# Side-chain substitutions in a minibinder against a Fur family regulator

Target, a Fur family transcriptional regulator from *Azovibrio restrictus*: MPRLNDDTLHIRLQRLYQAGLRPTLQRLSVLGVLETLGQDSFSVEQLFQTLRQHQQPISLTTVYRVLHDFETAGFLTRQWMDGNRASYLYHPWHMPRLILRLVCRCCGRQELVDDPELLERLRQQAAHLGMETTGATLYGQCRHCNAATKEEVLKRA

Starting binder, 65 residues: MKKKYYLYTKREGDEDVIVFESPDLLKVIEEIKERKEDDFTVYEFDEDGNIIKKYTKKEILKIKQ

Here is the predicted structure of the unmutated complex.
Amino acid sequence: MPRLNDDTLHIRLQRLYQAGLRPTLQRLSVLGVLETLGQDSFSVEQLFQTLRQHQQPISLTTVYRVLHDFETAGFLTRQWMDGNRASYLYHPWHMPRLILRLVCRCCGRQELVDDPELLERLRQQAAHLGMETTGATLYGQCRHCNAATKEEVLKRA
Amino acid sequence: MKKKYYLYTKREGDEDVIVFESPDLLKVIEEIKERKEDDFTVYEFDEDGNIIKKYTKKEILKIKQ
Repeated sequence: MPRLNDDTLHIRLQRLYQAGLRPTLQRLSVLGVLETLGQDSFSVEQLFQTLRQHQQPISLTTVYRVLHDFETAGFLTRQWMDGNRASYLYHPWHMPRLILRLVCRCCGRQELVDDPELLERLRQQAAHLGMETTGATLYGQCRHCNAATKEEVLKRA
Repeated sequence: MKKKYYLYTKREGDEDVIVFESPDLLKVIEEIKERKEDDFTVYEFDEDGNIIKKYTKKEILKIKQ
């Protein structure tokens, strides 16, 4: 886990409060490990093993519940790998609040949109409709998967 | 001269709700003395975020100043 000092603890508690989540030892522990993992994707198994290595008092069932709450609050985004496996990407506090992700629904390839003007327009539209948003996912089909589909159609023609 | 943190928690379901936190053990003891409930747990952390010890209300009140 990252070092637990007064400033670090206070920042994590503030983040939980601002997301409408009551601060618990389990949520604090999960958040601490997520900050150590940084921007790399992770699996539930990887997260749980790390929590156990640091002797954090949390069950696997509670980990799933905390991850669900964190996903809803925008702390992380669920990814699909191999169509049936899930992994997560953590969004650090200092990153922009709105993150746009493009996901291929066929192969699971993901891309992050780094366009501040587009992201600001998206945030403004959500606010206009009465929503405060922390992230967005746009599903589609990547060029590789699309090319494979077009080749199959052409062979039949 | 390791710094330590104390989290005063109350169990709610599968989670331990943080009621009070302090680097000062005496402040935690003062808070516990003002409360009638005895179902709290205090967790002691080192500066690296490892749980060093946990205390019941009885155990923490036995630690004299």

The site centers on target residues R22 to Q26, where a loop enters a helix. The binder's second strand lies along this stretch, with D16 and I18 making backbone hydrogen bonds to target L25 and P23, respectively. Binder Y43 and F45 rest against target L25, while the acidic E12, D14 and E15 meet target arginines.

All complexes described here are computer models, and their binding outcomes are predicted rather than measured. Each design is built from and compared with the running best, initially the starting binder. Residues belong to the binder unless assigned to the target.

## E12K

E12, in the first strand, forms a salt bridge with target R22. Reversing its charge leaves the predicted stability of the complex about the same, and the starting binder is retained. Lysine now puts a positive charge beside the arginine, so the original pair probably contributes little.

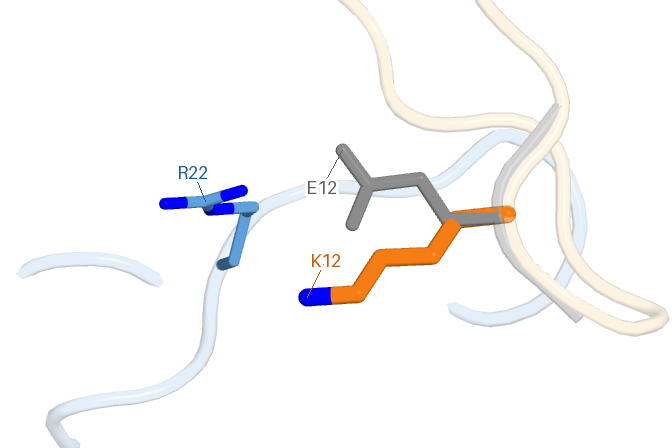
E12K beside target R22, with the old side chain in gray, the new one in orange and target residues in blue. Dashes in these pictures mark polar contacts in a single prediction; the text goes by what most predictions agree on, which may be fewer bonds.

## E15A/D46N

E15, in the second strand, hydrogen-bonds to target T24, contacts target Q26 and T62, and pairs with target R27 and R65. D46, in the third, grazes target L4. The substitutions are predicted to destabilize the complex and are dropped. Alanine keeps only a contact with target T24, while N46 behaves much like D46. Losing the glutamate's network is the likelier cause.

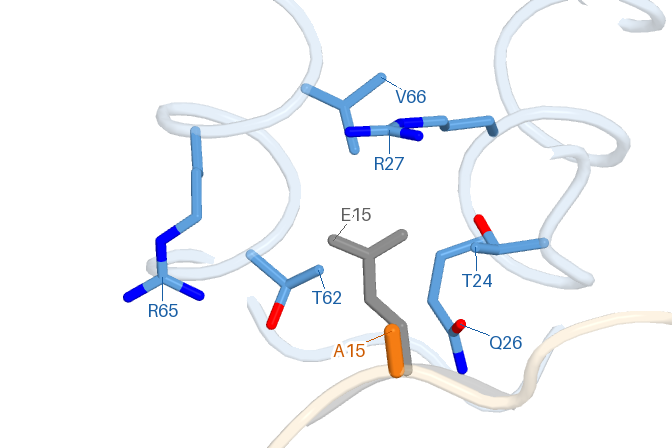
E15A with target T24, Q26, R27, T62 and R65.

## D48Y

Loop residue D48 makes a salt bridge with target R3. With tyrosine here, predicted stability is essentially unchanged, and the running best stands. Y48 lies against the same arginine, so packing may make up for the lost attraction, or neither contact may matter much.

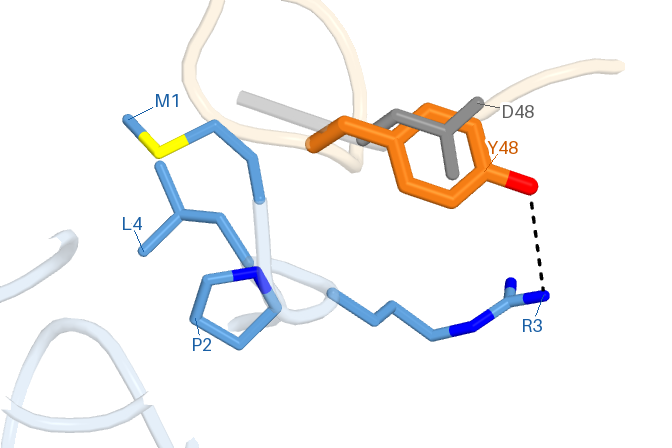
D48Y near target M1, P2, R3 and L4.

## I18L/E47G

The I18 side chain touches target P23, T24 and L25, and loop residue E47 shares a backbone hydrogen bond with target L4. This pair is predicted to destabilize the complex greatly and is discarded. No reliable binding arrangement emerges. Leucine lacks the β-branching that suits a strand, and glycine loosens a loop, so either could be responsible.

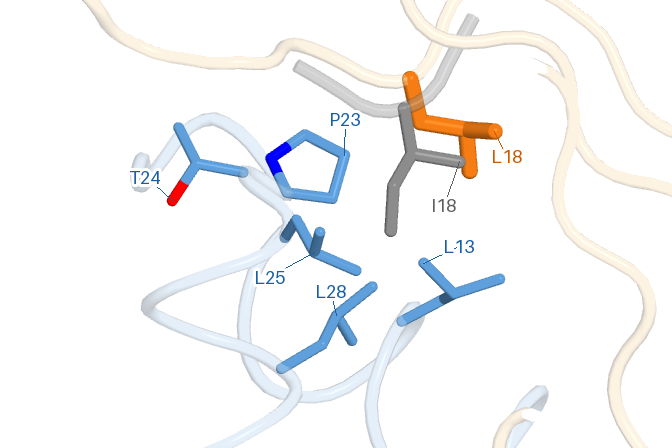
I18L among target L13, P23, T24, L25 and L28.

## I18N/I51T

Two isoleucines become polar: I18 at the center of the site, and I51, in a loop touching target P57. Strong destabilization is predicted, and neither change is kept. The binder cannot be placed with confidence. Burying an amide against nonpolar groups may be costly, although the effect of I51T cannot be separated.

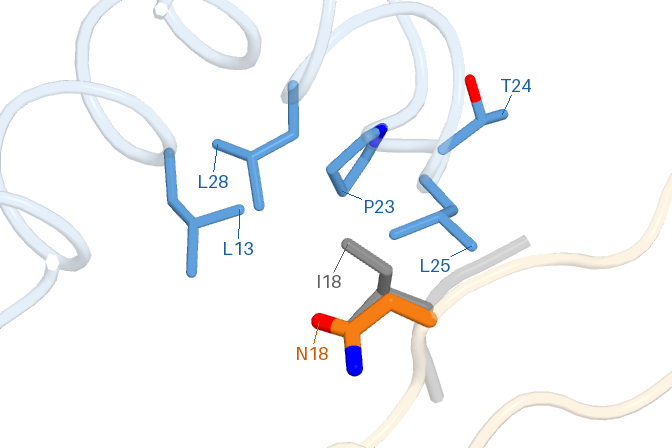
I18N laid onto the earlier design's pose, with target L13, P23, T24, L25 and L28.

## E12Q/D46N

Amides replace two acids, E12, which pairs with target R22, and D46, at the edge of target L4. The complex is predicted to be about as stable as before, so the running best remains. Q12 hydrogen-bonds to the arginine, and N46 has no lasting contact. This tolerance further implicates E15A in the E15A/D46N result.

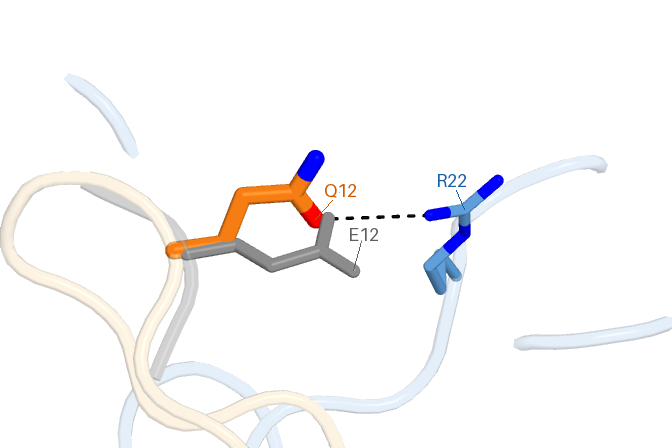
E12Q beside target R22.

## I18V/D48K

I18, lying against target P23 to L25, loses one carbon, and D48, paired with target R3, reverses charge. Together they are predicted to stabilize the complex, and this design becomes the running best.

V18 keeps the backbone bond and its contacts with target P23 and T24 but releases target L25, which T9 and D16 now touch. F45 gains target L9, Y5 leaves target N5 and D6, and K48 only brushes target R12. A smaller residue that is still β-branched may let the sheet settle differently, but neither substitution can be credited alone.

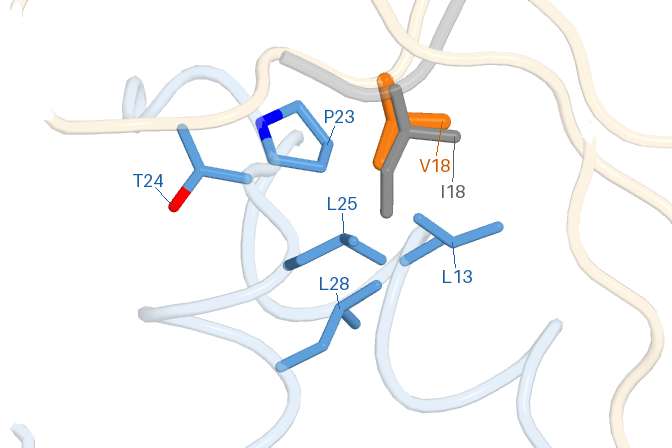
I18V among target L13, P23, T24, L25 and L28.

## Y43E

Y43, in the third strand, lies against target L25. Glutamate here is predicted to destabilize the complex severely, so tyrosine stays. The model offers no dependable pose, plausibly because a carboxylate is a poor partner for leucine.

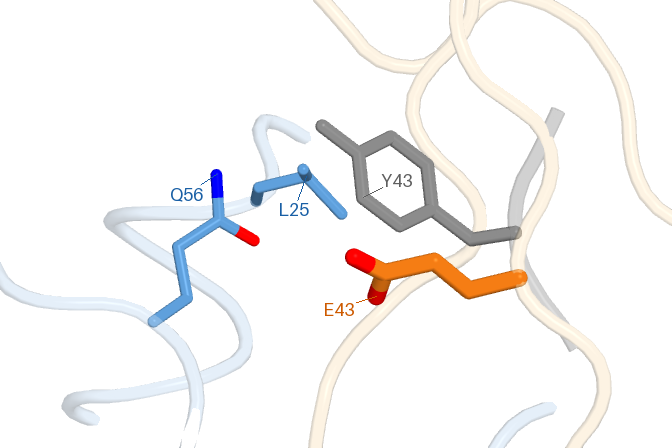
Y43E laid onto the earlier design's pose, near target L25 and Q56.

## L7N/E12K

In the first strand, L7 lightly touches target L9, L25 and L28, and E12 pairs with target R22. A large loss of stability is predicted, and the design is set aside. N7 grazes only target L28, K12 sits near the arginine, and E15 loses its hydrogen bond to target T24 and its contact with target T62. Since E12K alone was neutral in the starting binder, L7N is the probable cause. Even a lightly contacting leucine may complete a hydrophobic patch or support the fold.

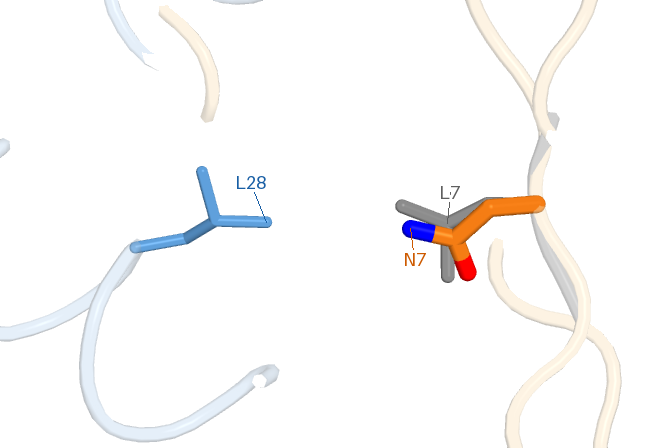
L7N near target L28, with the old binder laid onto the new pose.

## E12R/I51V

E12 is the partner of target R22, while I51 now just reaches target Q56. Substituting both has little predicted effect, and neither change is carried forward. Binder R12 finds no steady partner, and V51 rests on target Q56. Again the salt bridge appears dispensable.

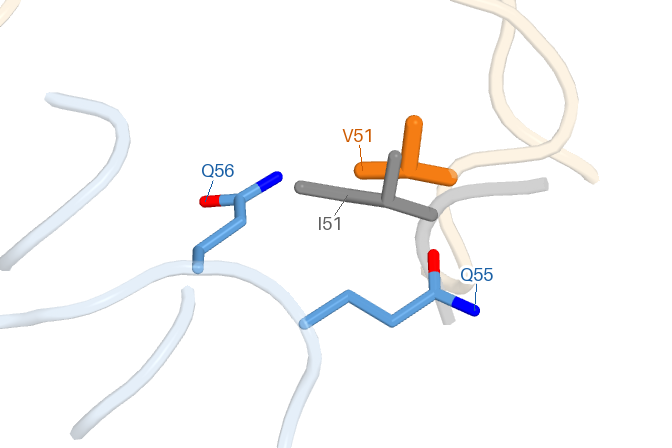
I51V beside target Q55 and Q56.

## E12G/E15D

This design removes the side chain facing target R22 and shortens E15, which contacts target T24, Q26, T62 and R65. It is predicted to destabilize the complex and is not adopted. G12 makes no lasting contact. D15 still engages target T24 and Q26 but no longer target T62 or R65. Reach therefore seems to matter as well as charge, though glycine's flexibility may contribute.

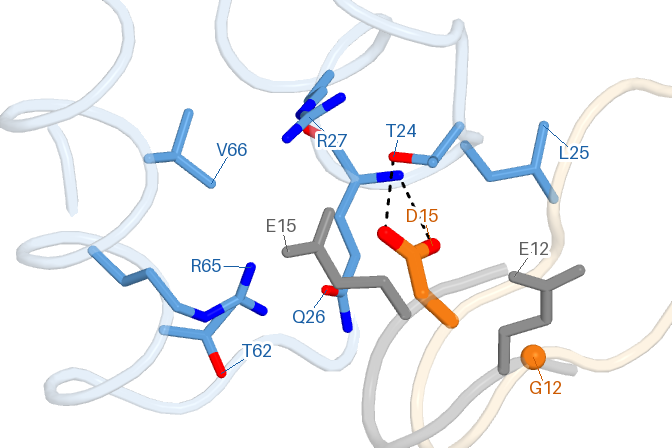
E12G/E15D with target T24, Q26, R27, T62 and R65.

## D14A

D14, in the loop before the second strand, forms a salt bridge with target R65. Alanine is predicted to destabilize the complex, so aspartate is kept. A14 only skims target Q26 and R65, and neighboring E15 loses its hydrogen bond to target T24 and its packing with target Q26 and T62. This bridge may hold the whole turn in position.

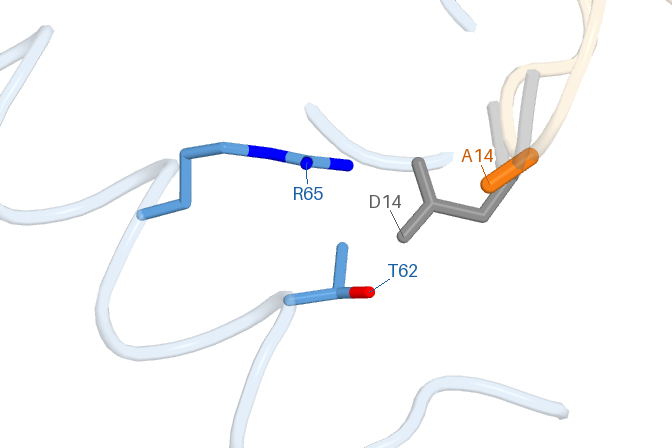
D14A near target T62 and R65.

## D16I/V17Q

D16 bonds to target L25 and Q26 through its backbone and to target Q26 through its side chain, while V17 touches target R22. The prediction is a sharply destabilized complex, and both substitutions are dropped. I16 preserves the backbone bonds but loses the side-chain bond. Q17 hydrogen-bonds to target R22, yet E15 loses its bond to target T24 and T9 leaves target L25. Disruption of the polar network is a likely explanation, with either substitution a possible source.

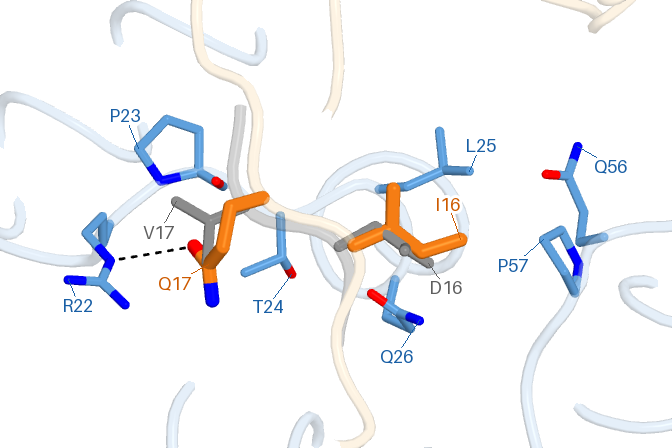
D16I/V17Q along target R22 to Q26.

## N50S

Loop residue N50 has no persistent contact with the target. Serine is predicted neither to stabilize nor to destabilize the complex appreciably, and the running best is unchanged. S50 also lacks a partner, consistent with a position outside the interface.

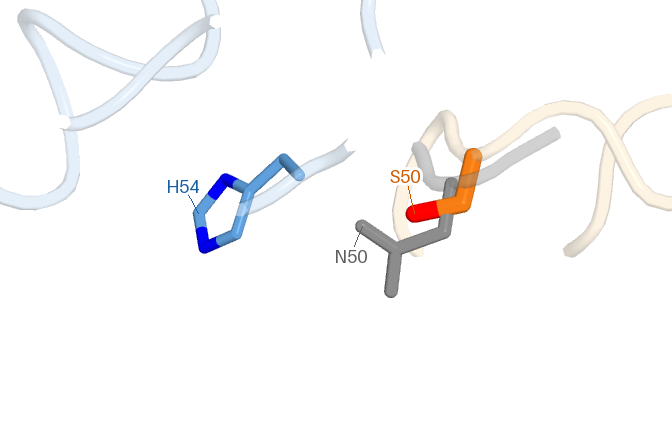
N50S with target H54.

## E47R/K48N

E47 and K48 make glancing contacts with target T8 and R12, respectively. Predicted stability holds roughly level when both are replaced, and the pair is not retained. R47 gains a backbone hydrogen bond with target T8, while N48 brushes target T8 and R12. An extra bond in a peripheral loop need not bring a net gain.

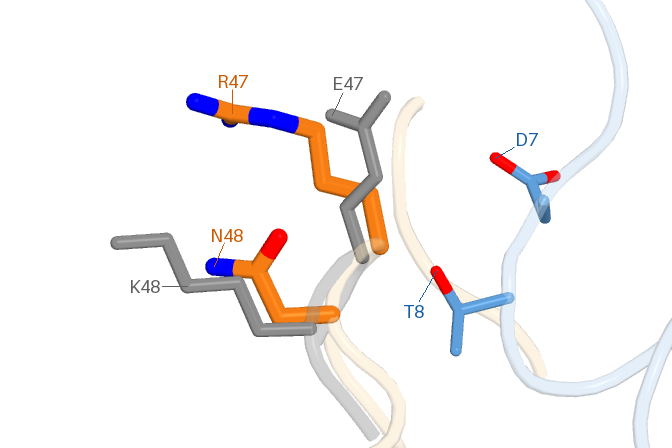
E47R/K48N near target D7 and T8.

## V18R

V18 sits against target P23 and T24. Arginine is predicted to destabilize the complex greatly, and valine remains. No convincing bound position is found, suggesting that this largely nonpolar spot cannot house a long, charged side chain.

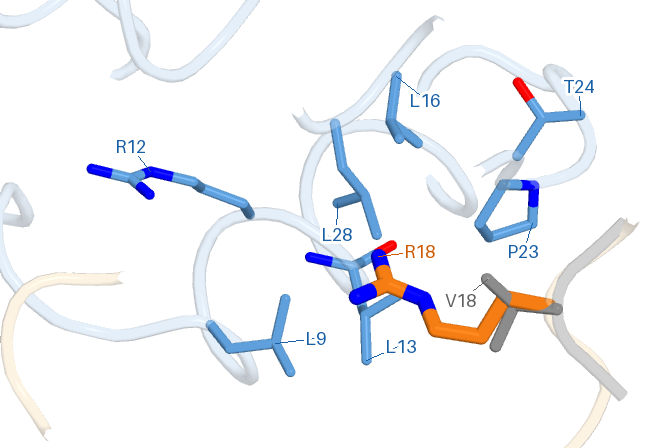
V18R laid onto the earlier design's pose, among target L9, R12, L13, P23 and L28.

## Y43K

Lysine replaces the tyrosine that covers target L25. The complex is predicted to be much less stable, and the substitution is rejected. As with glutamate, the pose is uncertain. Similar results with opposite charges suggest that what matters is the ring's broad, uncharged surface.

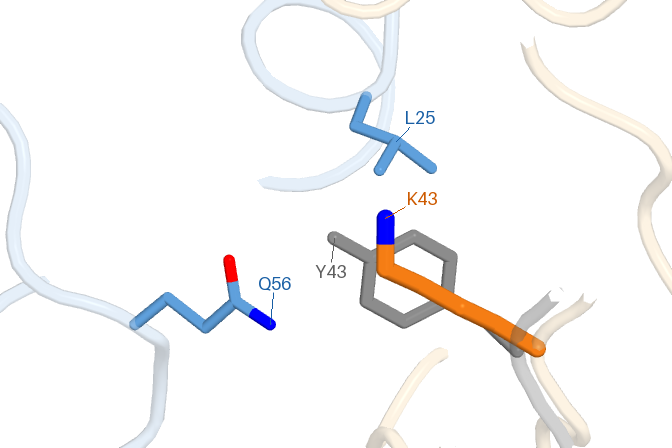
Y43K near target L25 and Q56.

## Y5L

Y5, in the first strand, touches target L9 in the running best. Leucine is predicted to stabilize the complex and is carried forward. L5 keeps that contact, E21 gains target Y17, and E47 forms a backbone bond with target L9, while V17 leaves target R22. The smaller hydrophobic side chain may allow a closer fit around it.

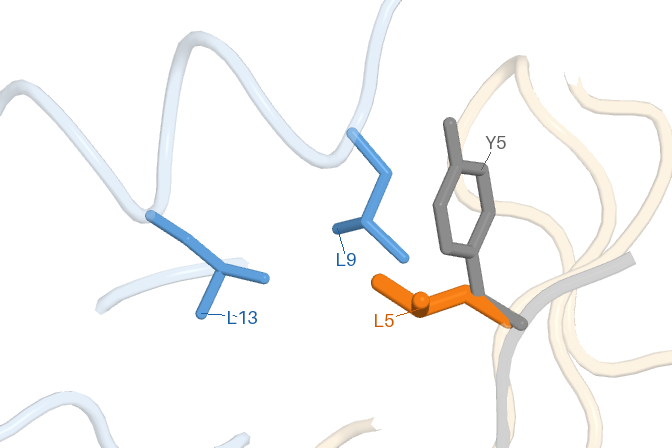
Y5L near target L9 and L13, with the old binder laid onto the new pose.

## E47K/G49E

E47 now shares a backbone bond with target L9, and nearby G49 grazes target L9 and R12. These substitutions are predicted to destabilize the complex and are left out. E49 contacts target T8 and L9 and pairs with target R12, but K47 loses the backbone bond and only brushes target N5 and D6. Replacing glycine may reshape the loop, although the two effects are not isolated.

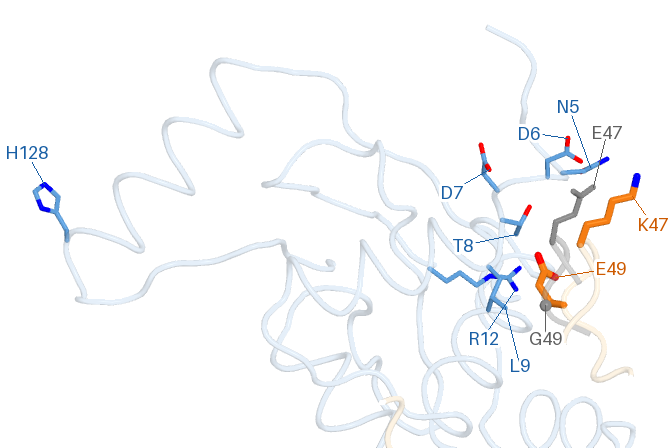
E47K/G49E with target N5, D6, T8, L9 and R12.

## The final design: Y5L/I18V/D48K

The best design overall, predicted to form a more stable complex than the starting binder, is: MKKKLYLYTKREGDEDVVVFESPDLLKVIEEIKERKEDDFTVYEFDEKGNIIKKYTKKEILKIKQ

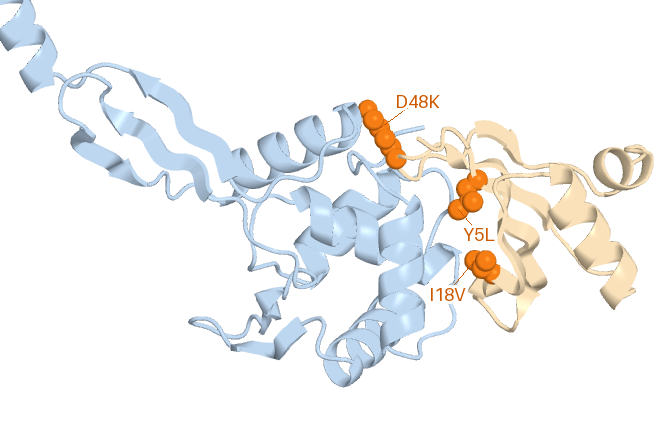
The final complex, with the target in pale blue, the binder in pale orange and the side chains changed by Y5L/I18V/D48K as orange spheres.

## What this target wants from a binder

The predictions favor a strand that bonds to the backbone of target P23 and L25 through binder positions 18 and 16. A compact, β-branched hydrophobic residue appears to suit position 18. Around it, they favor uncharged packing: T9, Y43 and F45 against target L25, L5 and F45 against target L9, and probably leucine at position 7. On the polar side, they favor D14 and a full-length E15 facing target T62 and R65, with D16 bonding to target Q26.

Changes to avoid include charge at position 43, arginine at 18 and removal of the acid at 14. Paired substitutions also caution against leucine or asparagine at 18, a polar residue at 7, a shorter side chain at 15, D16I/V17Q and E47K/G49E. Positions 12, 48 and 50 appear tolerant, so a salt bridge in a model is not by itself evidence that a residue carries the interface.